Varying a nanobody against an Oceanibaculum host attachment protein

How does a binder cover a surface that is both greasy and charged? The site considered here, on the host attachment protein from Oceanibaculum, sets leucines, isoleucines and phenylalanines among many arginines. Burying the hydrophobic groups generally pays, while stripping water from a charge is costly unless a polar partner takes the water's place.

The target sequence, which may be one domain of the protein, is: MSKTMWFIVADGAQARIFANEAEKGGLALVTQLRNDKARLPGAKLGRDKPTRVQESANPGRSANEPHVDPKSKEKQRFAHQLGSHIEEAAKKDKFASFVLVAPARAAREIRAALGNASRDRLLGIVNKDLSWVGDADMATHVQGFGRRLQRPRIFARLFPGQPVPK

The starting nanobody is: QVQLQESGGGLVQPGGSLRLSCAASGFNLEFKMLSWVRQAPGEGREWVSDIDPFMGRTYYADSVKGRFTIARDNVKNTLYLLMDSLKSDDTAVYYCARHILPFDRVYEVTYWGQGTQVTVSS

Predicted complex (target, then binder):
């Protein structure tokens, strides 16, 4: 059974997976994923098809635009890609647990894309955008996550969606 | 499949000591978030202590700091709460809970134990 812990540092277009190196006190990059389409301006993603006809006297500019925001769609595709990658690694027992470090929206989308094996290995979520931090500096930024996560004085009187014992 | 079973509660006089155990089955507790949580009669549930699974740091509620010690035995797959200098205010049912660390200050508990009663009375 694996003893490896992962830190997955992501946003809506890229992710880096670091393994904890206990003996060195650092992190080793083990995987990097990117979706360059999720980083492009939305107009470019949705405007690839040519407009062949100019017959409308006053064509509405939005008549030819997609109703779906293409940038958001590419970010959702990336979240599914990352979730599948994590699930495959979890099924192969490549890691014991992981912390997800990502902005709140990206973290929510990535979490929704996890399967059962990866969901069982989720240890915590840190809502920070560390995607720009260099590999060599990453250990410094993640070193104190236990101290940075707040502990409420009491558990919430009701947990959303959780059964209460007795 | 996943189960948490607490034991070690009982009746003790003020100033006394107890050791609670939480035996985990169906998962390896070494890499999961487990907390001790207590519920006094007529009160809500109060977080007591947890241990950071990747850094090994321990955390305590202010009400128990200096008197309680959390410990983990990875070989026995068991979480402990060593309680010293017990007071009547410590009377509660003590639960072991597996959870995810707070995302938005609301703990997401995935599994609860049955609880063990601790009663501190003269």

All structures and outcomes below come from a structural model, so they are plausible predictions that no measurement has confirmed. Numbering runs sequentially along each chain and follows no antibody scheme.

At the start, the nanobody touches the target with all three binding loops, CDR1 to CDR3, and part of its framework. Each variant makes several replacements in the template, meaning the best design so far, and is compared with it. Because replacements arrive together, explanations are inferences. Residues belong to the nanobody unless marked as the target's.

The first variant combines p.Phe31Tyr, p.Lys32His, p.Pro53Tyr and p.Tyr107Val, and is computed to be unfavorable. In the template, Phe31 rests against target Lys3 and Ala96, Lys32 hydrogen-bonds to the backbone of target Ala96 and Asp120, and Pro53 meets target Leu123. Histidine may lack the reach for those bonds, but the model cannot place this variant reliably, so its contacts are unknown.

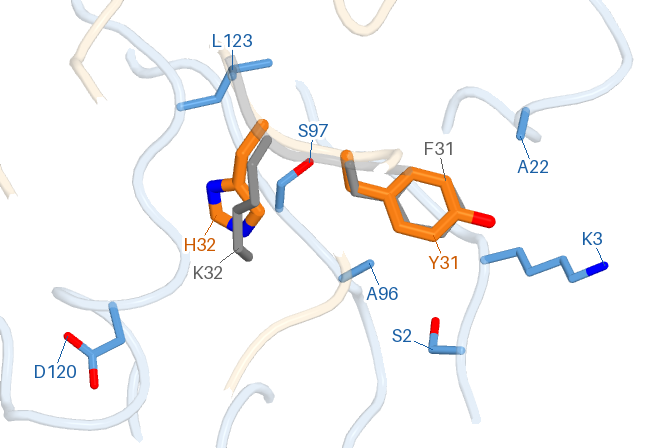
Replacements p.Phe31Tyr and p.Lys32His near target Lys3, Ala96 and Asp120, with old side chains gray, new ones orange and target residues blue. Each close-up shows one of several predicted models, with close polar atoms joined by dashes; only those that persist from model to model count as bonds in the text.

With p.Lys32Arg, p.Pro102Asn and p.Tyr107Val, the nanobody is far more likely to bind, by the model. Arg32 in CDR1 keeps lysine's backbone bonds, adds a salt bridge to target Asp120 and lies against target Arg121 despite their like charges. Its broad guanidinium group may suit serving several partners at once. In CDR3, Tyr107 touched target Pro152 and Phe155, whereas Val107 nestles among target Ile154, Phe155 and Leu158 as the nanobody shifts. Position 102 only grazes the target either way. This becomes the template.

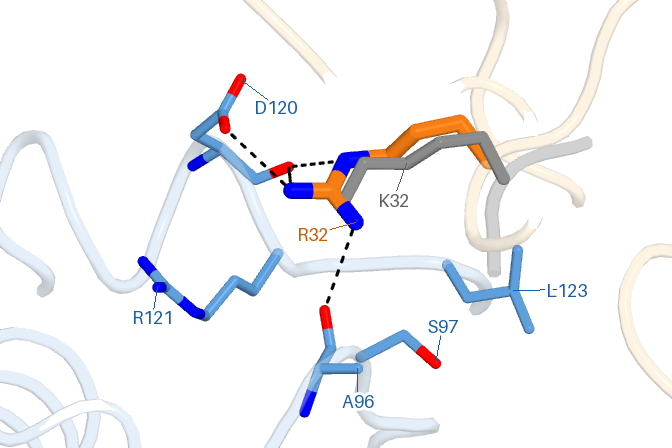
Replacement p.Lys32Arg beside target Ala96, Asp120 and Arg121.

The set p.Phe54Tyr, p.Arg57Gln and p.His99Met is computed to be about neutral. Tyr54 in CDR2 stays on target Met5 and trades packing against target Leu123 for a hydrogen bond to target Asn20. Gln57 removes a positive charge near target Arg147, and Met99 touches target Phe155 as histidine did. Easing that repulsion brings no evident net gain, and the template stays.

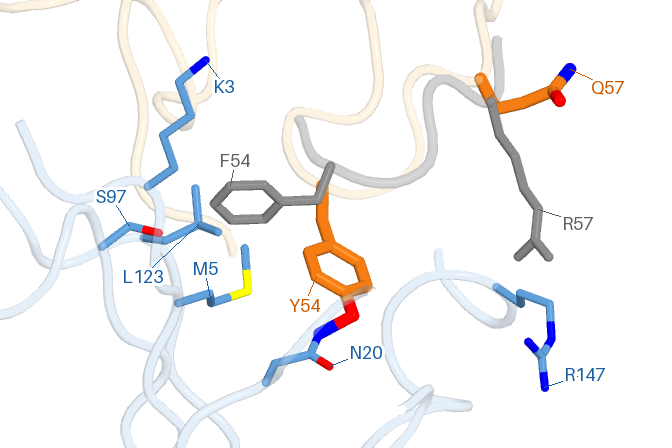
Replacements p.Phe54Tyr and p.Arg57Gln with target Met5, Asn20 and Arg147.

Next come p.Asn28Tyr, p.Phe31Tyr, p.Arg57Lys and p.Arg105Asn, which make binding less likely, by the model. Tyr28 gains contact with target Met1, Tyr31 keeps phenylalanine's partners, and Lys57 has no lasting contact. Arg105 leaned on target Ile154, which Asn105 merely brushes. That packing may have been worth more than the relief of removing a charge near target Arg153.

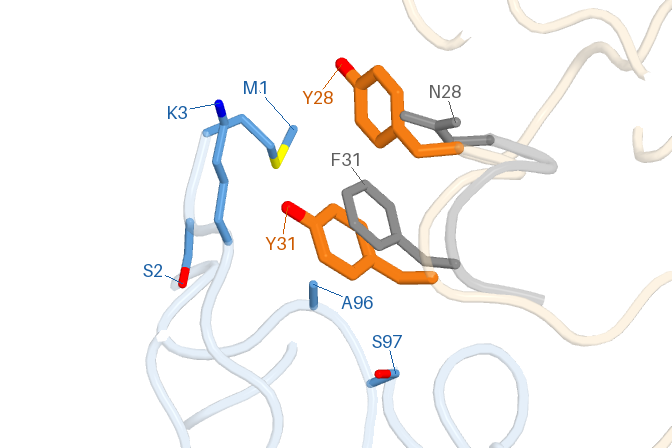
Replacements p.Phe31Tyr and p.Asn28Tyr near target Met1, Lys3 and Ala96.

A variant carrying p.Arg32Ser, p.Ile100Val, p.Leu101Tyr and p.Val107Lys is computed to be strongly unfavorable. No dependable arrangement emerges. Serine is probably too short for Arg32's bonds, valine trims a side chain that lay on target Leu122 and Gly124, and lysine puts a charge where Val107 had hydrophobic neighbors.

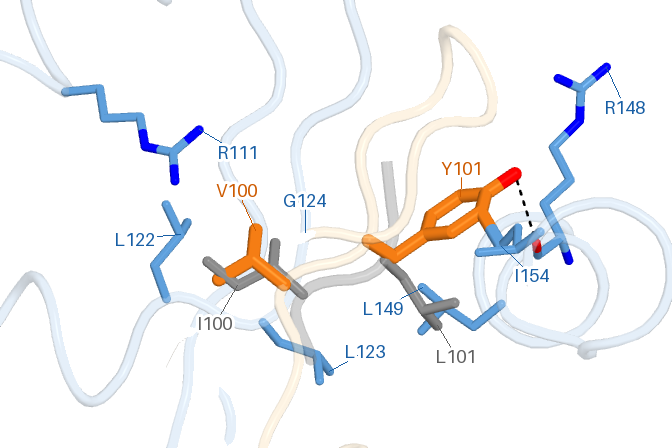
Replacements p.Leu101Tyr and p.Ile100Val with target Leu122, Leu123 and Gly124.

Together, p.Asn28Tyr, p.Arg32Phe, p.His99Arg and p.Ile100Phe leave binding about as likely as before, by the model. Phe32 gives up arginine's polar bonds but lies against target Ser97, Arg121 and Leu123. Phe100 extends its reach to target Arg111 and Ile125, and Arg99 still meets target Phe155. The nanobody shifts, taking Trp47 off target Arg151. New packing may roughly repay the losses, and the template is retained.

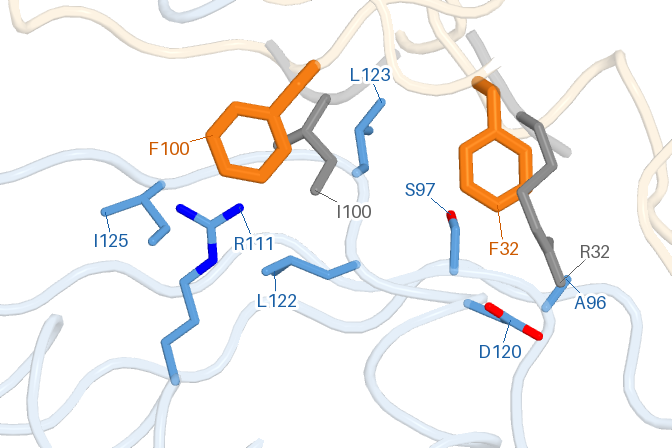
Replacements p.Arg32Phe and p.Ile100Phe among target Ser97, Arg111, Leu123 and Ile125.

The combination p.Arg32Ser, p.Met33Trp, p.Ile100Val and p.Leu101Tyr is computed to be unfavorable. Trp33 and Tyr101 both add packing against target Leu149. However, Ser32 loses arginine's bonds, Val100 no longer reaches target Gly124, and Arg98 loses its salt bridge to target Asp120. The added aromatic bulk apparently cannot make up for the weaker hold around that aspartate.

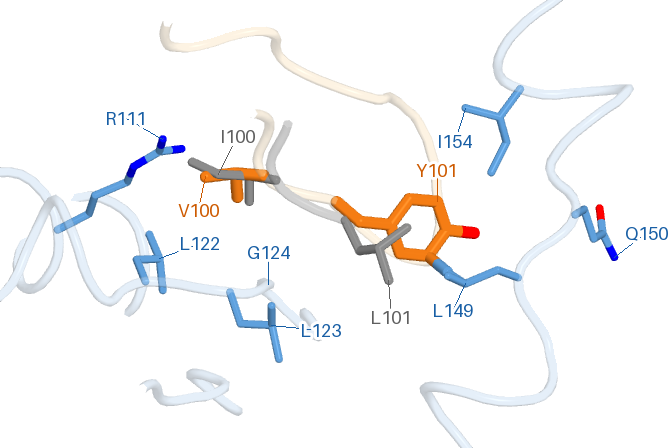
Replacements p.Leu101Tyr and p.Ile100Val near target Leu122, Leu149 and Ile154.

Introducing p.Phe31Tyr, p.Asp50Asn, p.Ile100Val and p.Leu101Asp gives a nanobody less likely to bind, by the model. Asp50 in CDR2 formed a salt bridge with target Arg151, which neutral asparagine cannot replace. Asp101 preserves the backbone hydrogen bonds to target Leu123 and Ile125, but sets a carboxylate against target Leu149, probably a poor setting for a charge.

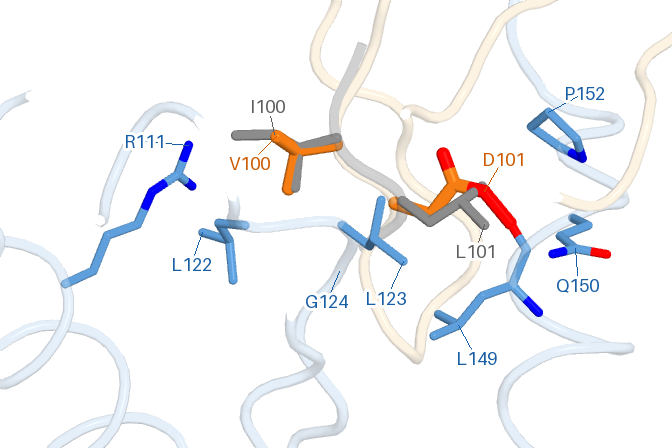
Replacements p.Leu101Asp and p.Ile100Val beside target Leu122, Leu123 and Leu149.

For p.Ser35Val, p.Tyr59Asp, p.Asn102Phe and p.Phe103Leu, the computed effect is unfavorable. Phe102 gains packing against target Ile125, but position 35 leaves target Phe155 and position 59 nearly lets go of target Arg151. Leu103 keeps its backbone bond to target Ile125 while losing phenylalanine's contacts with target Phe145 and Arg148. The nanobody shifts, and thinner cover over target Arg151 may contribute to the result.

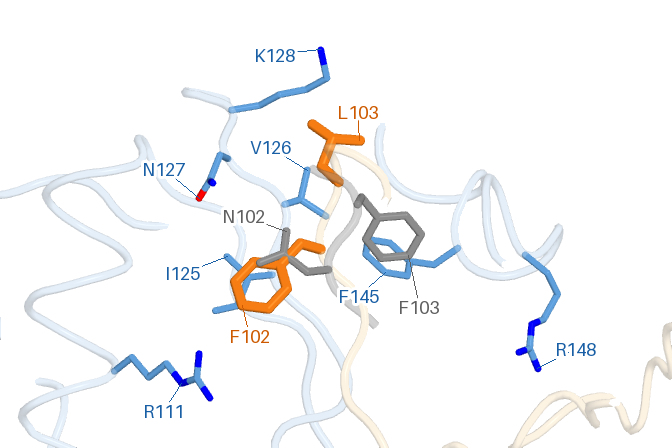
Replacements p.Phe103Leu and p.Asn102Phe with target Ile125, Val126 and Phe145.

The variant with p.Met33Tyr, p.Asp52Ser, p.Asn102Phe and p.Val106Pro is computed to be favorable. Phe102 settles on target Ile125, which asparagine only skimmed, and Pro106 meets target Arg157, whereas valine had only glancing contacts. Tyr33 keeps methionine's contact with target Leu123, Ser52 has no stable partner, and Phe103 now also reaches target Lys128. Fuller packing, perhaps with a loop stiffened by proline, could explain the gain. All four replacements enter the template.

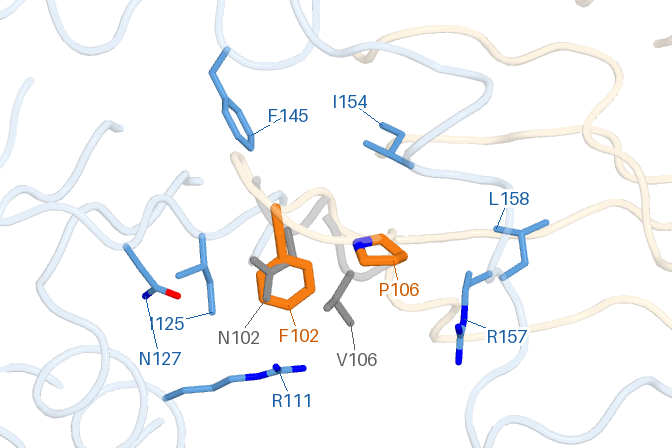
Replacements p.Asn102Phe and p.Val106Pro near target Ile125, Arg157 and Leu158.

Adding p.Arg57Gln, p.Arg98His and p.Ile100Ser makes binding far less likely, by the model, which finds no trustworthy placement. Arg98 held both the backbone and the carboxylate of target Asp120, and Ile100 covered target Leu122 and Leu123. A shorter, mostly neutral histidine and a small polar serine seem ill suited to those jobs.

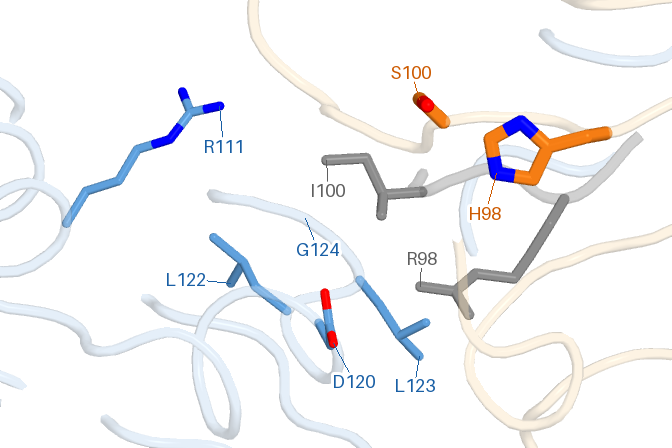
Replacements p.Ile100Ser and p.Arg98His beside target Asp120, Leu122 and Leu123.

Another variant joins p.Glu30Ser, p.His99Phe, p.Phe103Tyr and p.Pro106Arg, and is computed to be unfavorable. Phe99 adds contact with target Pro152, and Tyr103 with target Arg148. Against that, Arg106 loses proline's packing on target Arg157, while target Asp120 loses its salt bridge with Arg32 and its backbone bond from Arg98. These losses may outweigh the additions.

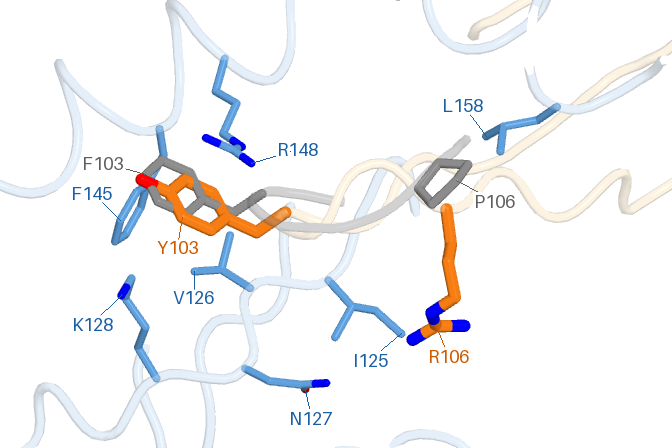
Replacements p.Phe103Tyr and p.Pro106Arg with target Val126, Arg148 and Leu158.

With p.Arg32Ser, p.His99Asn, p.Leu101Tyr and p.Phe102Asp, the design is much less likely to bind, by the model. Arginine's bonds at position 32 disappear, Asn99 leaves target Phe155, and Asp102 exchanges packing on target Ile125 for a backbone hydrogen bond with target Arg157. Tyr101 spreads over more of the target in the shifted complex, but apparently too little to compensate.

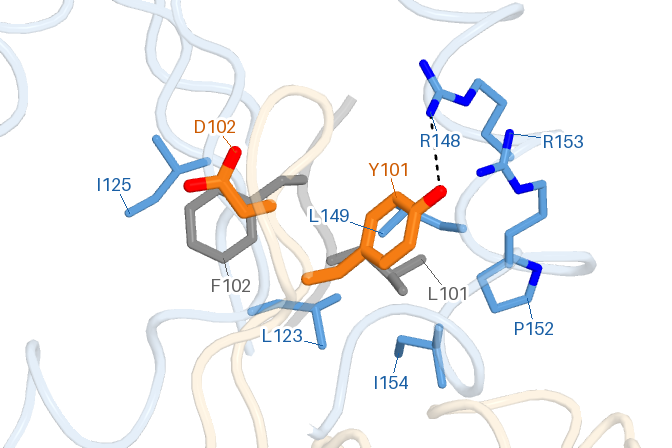
Replacements p.Leu101Tyr and p.Phe102Asp among target Ile125, Leu149 and Ile154.

The trio p.Arg32Ser, p.Phe102Asp and p.Phe103Ile is computed to be highly unfavorable. Ile103 retains the backbone bond to target Ile125 and much of phenylalanine's packing. Asp102, though, scarcely reaches that isoleucine, and neither Ser32 nor Arg98 forms a salt bridge with target Asp120. Backbone pairing seems insufficient without the surrounding side-chain contacts.

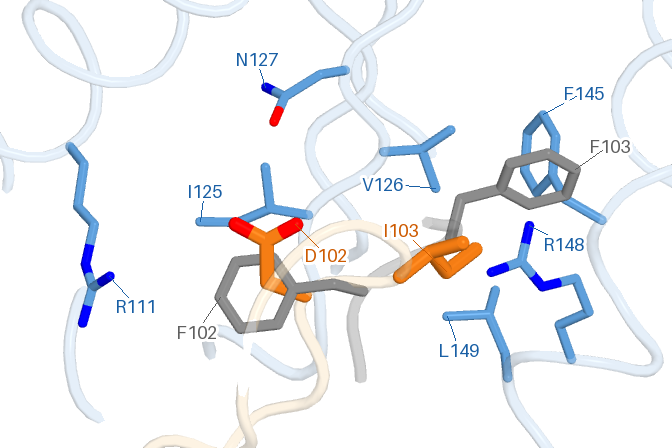
Replacements p.Phe103Ile and p.Phe102Asp near target Ile125, Val126 and Phe145.

Combining p.Arg32Ser, p.Pro53Gly, p.His99Gly and p.Val107Arg leaves the nanobody far less likely to bind, by the model. Ser32 just brushes target Asp120, and the glycines give up packing on target Leu123 and Phe155. Val107 had a backbone bond with target Ile154 as well as its hydrophobic contacts; Arg107 loses these and touches target Phe159 instead. A long, charged side chain probably fits this patch badly.

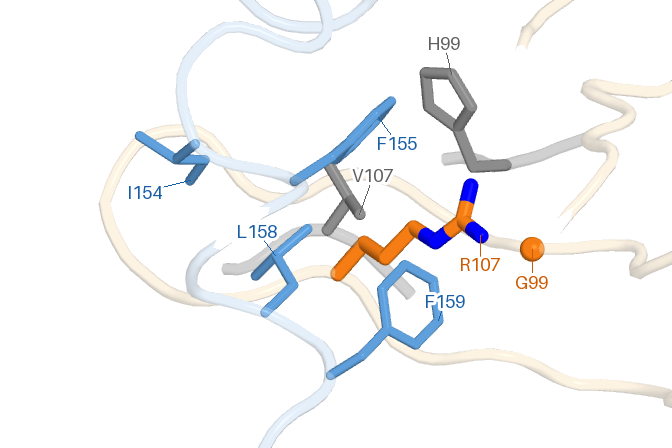
Replacements p.Val107Arg and p.His99Gly with target Ile154, Phe155, Leu158 and Phe159.

The computed effect of p.Arg32Ser, p.Pro53Glu, p.Pro106Phe and p.Glu108Pro is strongly unfavorable. The complex is too uncertain to read, leaving only the old contacts as clues. Glu108 formed a salt bridge with target Arg111, which proline cannot make, and Pro53 sat on target Leu123, an unpromising neighbor for glutamate. Removing Arg32 may compound the damage.

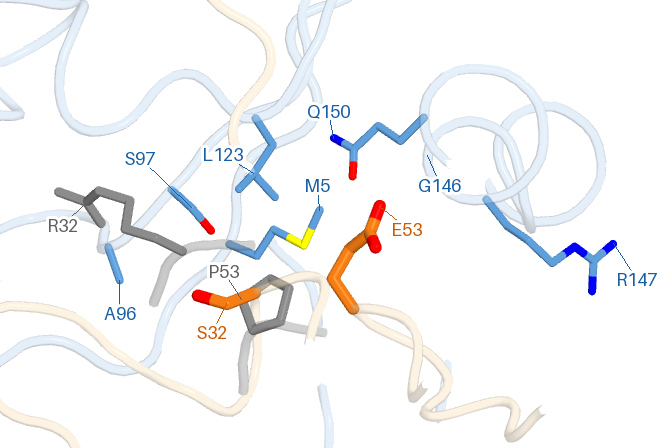
Replacements p.Arg32Ser and p.Pro53Glu beside target Ala96, Ser97 and Leu123.

A variant bearing p.Phe54Pro, p.Phe102Tyr, p.Val107Gln and p.Glu108Ser is much less likely to bind, by the model. Tyr102 stays on target Ile125 and adds a hydrogen bond to target Arg111. But Pro54 loses contact with target Thr4 and Met5, Gln107 leaves valine's hydrophobic patch, and Ser108 drops the salt bridge. The nanobody shifts, plausibly because several supports go at once.

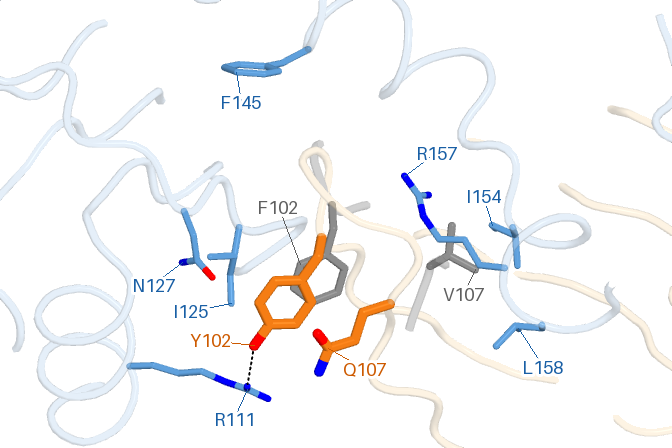
Replacements p.Phe102Tyr and p.Val107Gln near target Arg111, Ile125 and Ile154.

The best design overall carries p.Lys32Arg, p.Met33Tyr, p.Asp52Ser, p.Pro102Phe, p.Val106Pro and p.Tyr107Val. By the model, it is far more likely to bind than the start, and its interface is predicted with confidence.

Its sequence is: QVQLQESGGGLVQPGGSLRLSCAASGFNLEFRYLSWVRQAPGEGREWVSDISPFMGRTYYADSVKGRFTIARDNVKNTLYLLMDSLKSDDTAVYYCARHILFFDRPVEVTYWGQGTQVTVSS

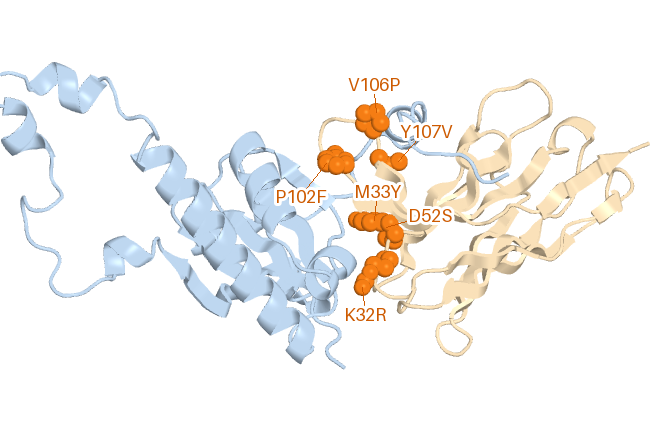
The whole final complex, with the target pale blue, the nanobody pale orange and side chains that differ from the start as orange spheres.

The predictions favor a CDR3 that pairs its backbone, at positions 101 and 103, with target Leu123 and Ile125, and surrounds those bonds with hydrophobic side chains such as Ile100, Leu101, Phe102 and Phe103. They also favor Pro106 against target Arg157 and a compact, nonpolar Val107 against target Ile154, Phe155 and Leu158, with Trp47 and His99 helping to cover that phenylalanine. Context matters, since Val107 and Phe102 were each introduced in a losing variant too.

Around this core, the preferred design matches charges: Arg32 and Arg98 with target Asp120, Asp50 with target Arg151, and Glu108 with target Arg111. Position 32 appears to need a large side chain, as phenylalanine is tolerated in one combination while every variant with serine fares worse. The predictions argue against combinations that shrink position 100, put aspartate at 101 or 102, make 107 polar or charged, or give up salt bridges without ample new packing in return.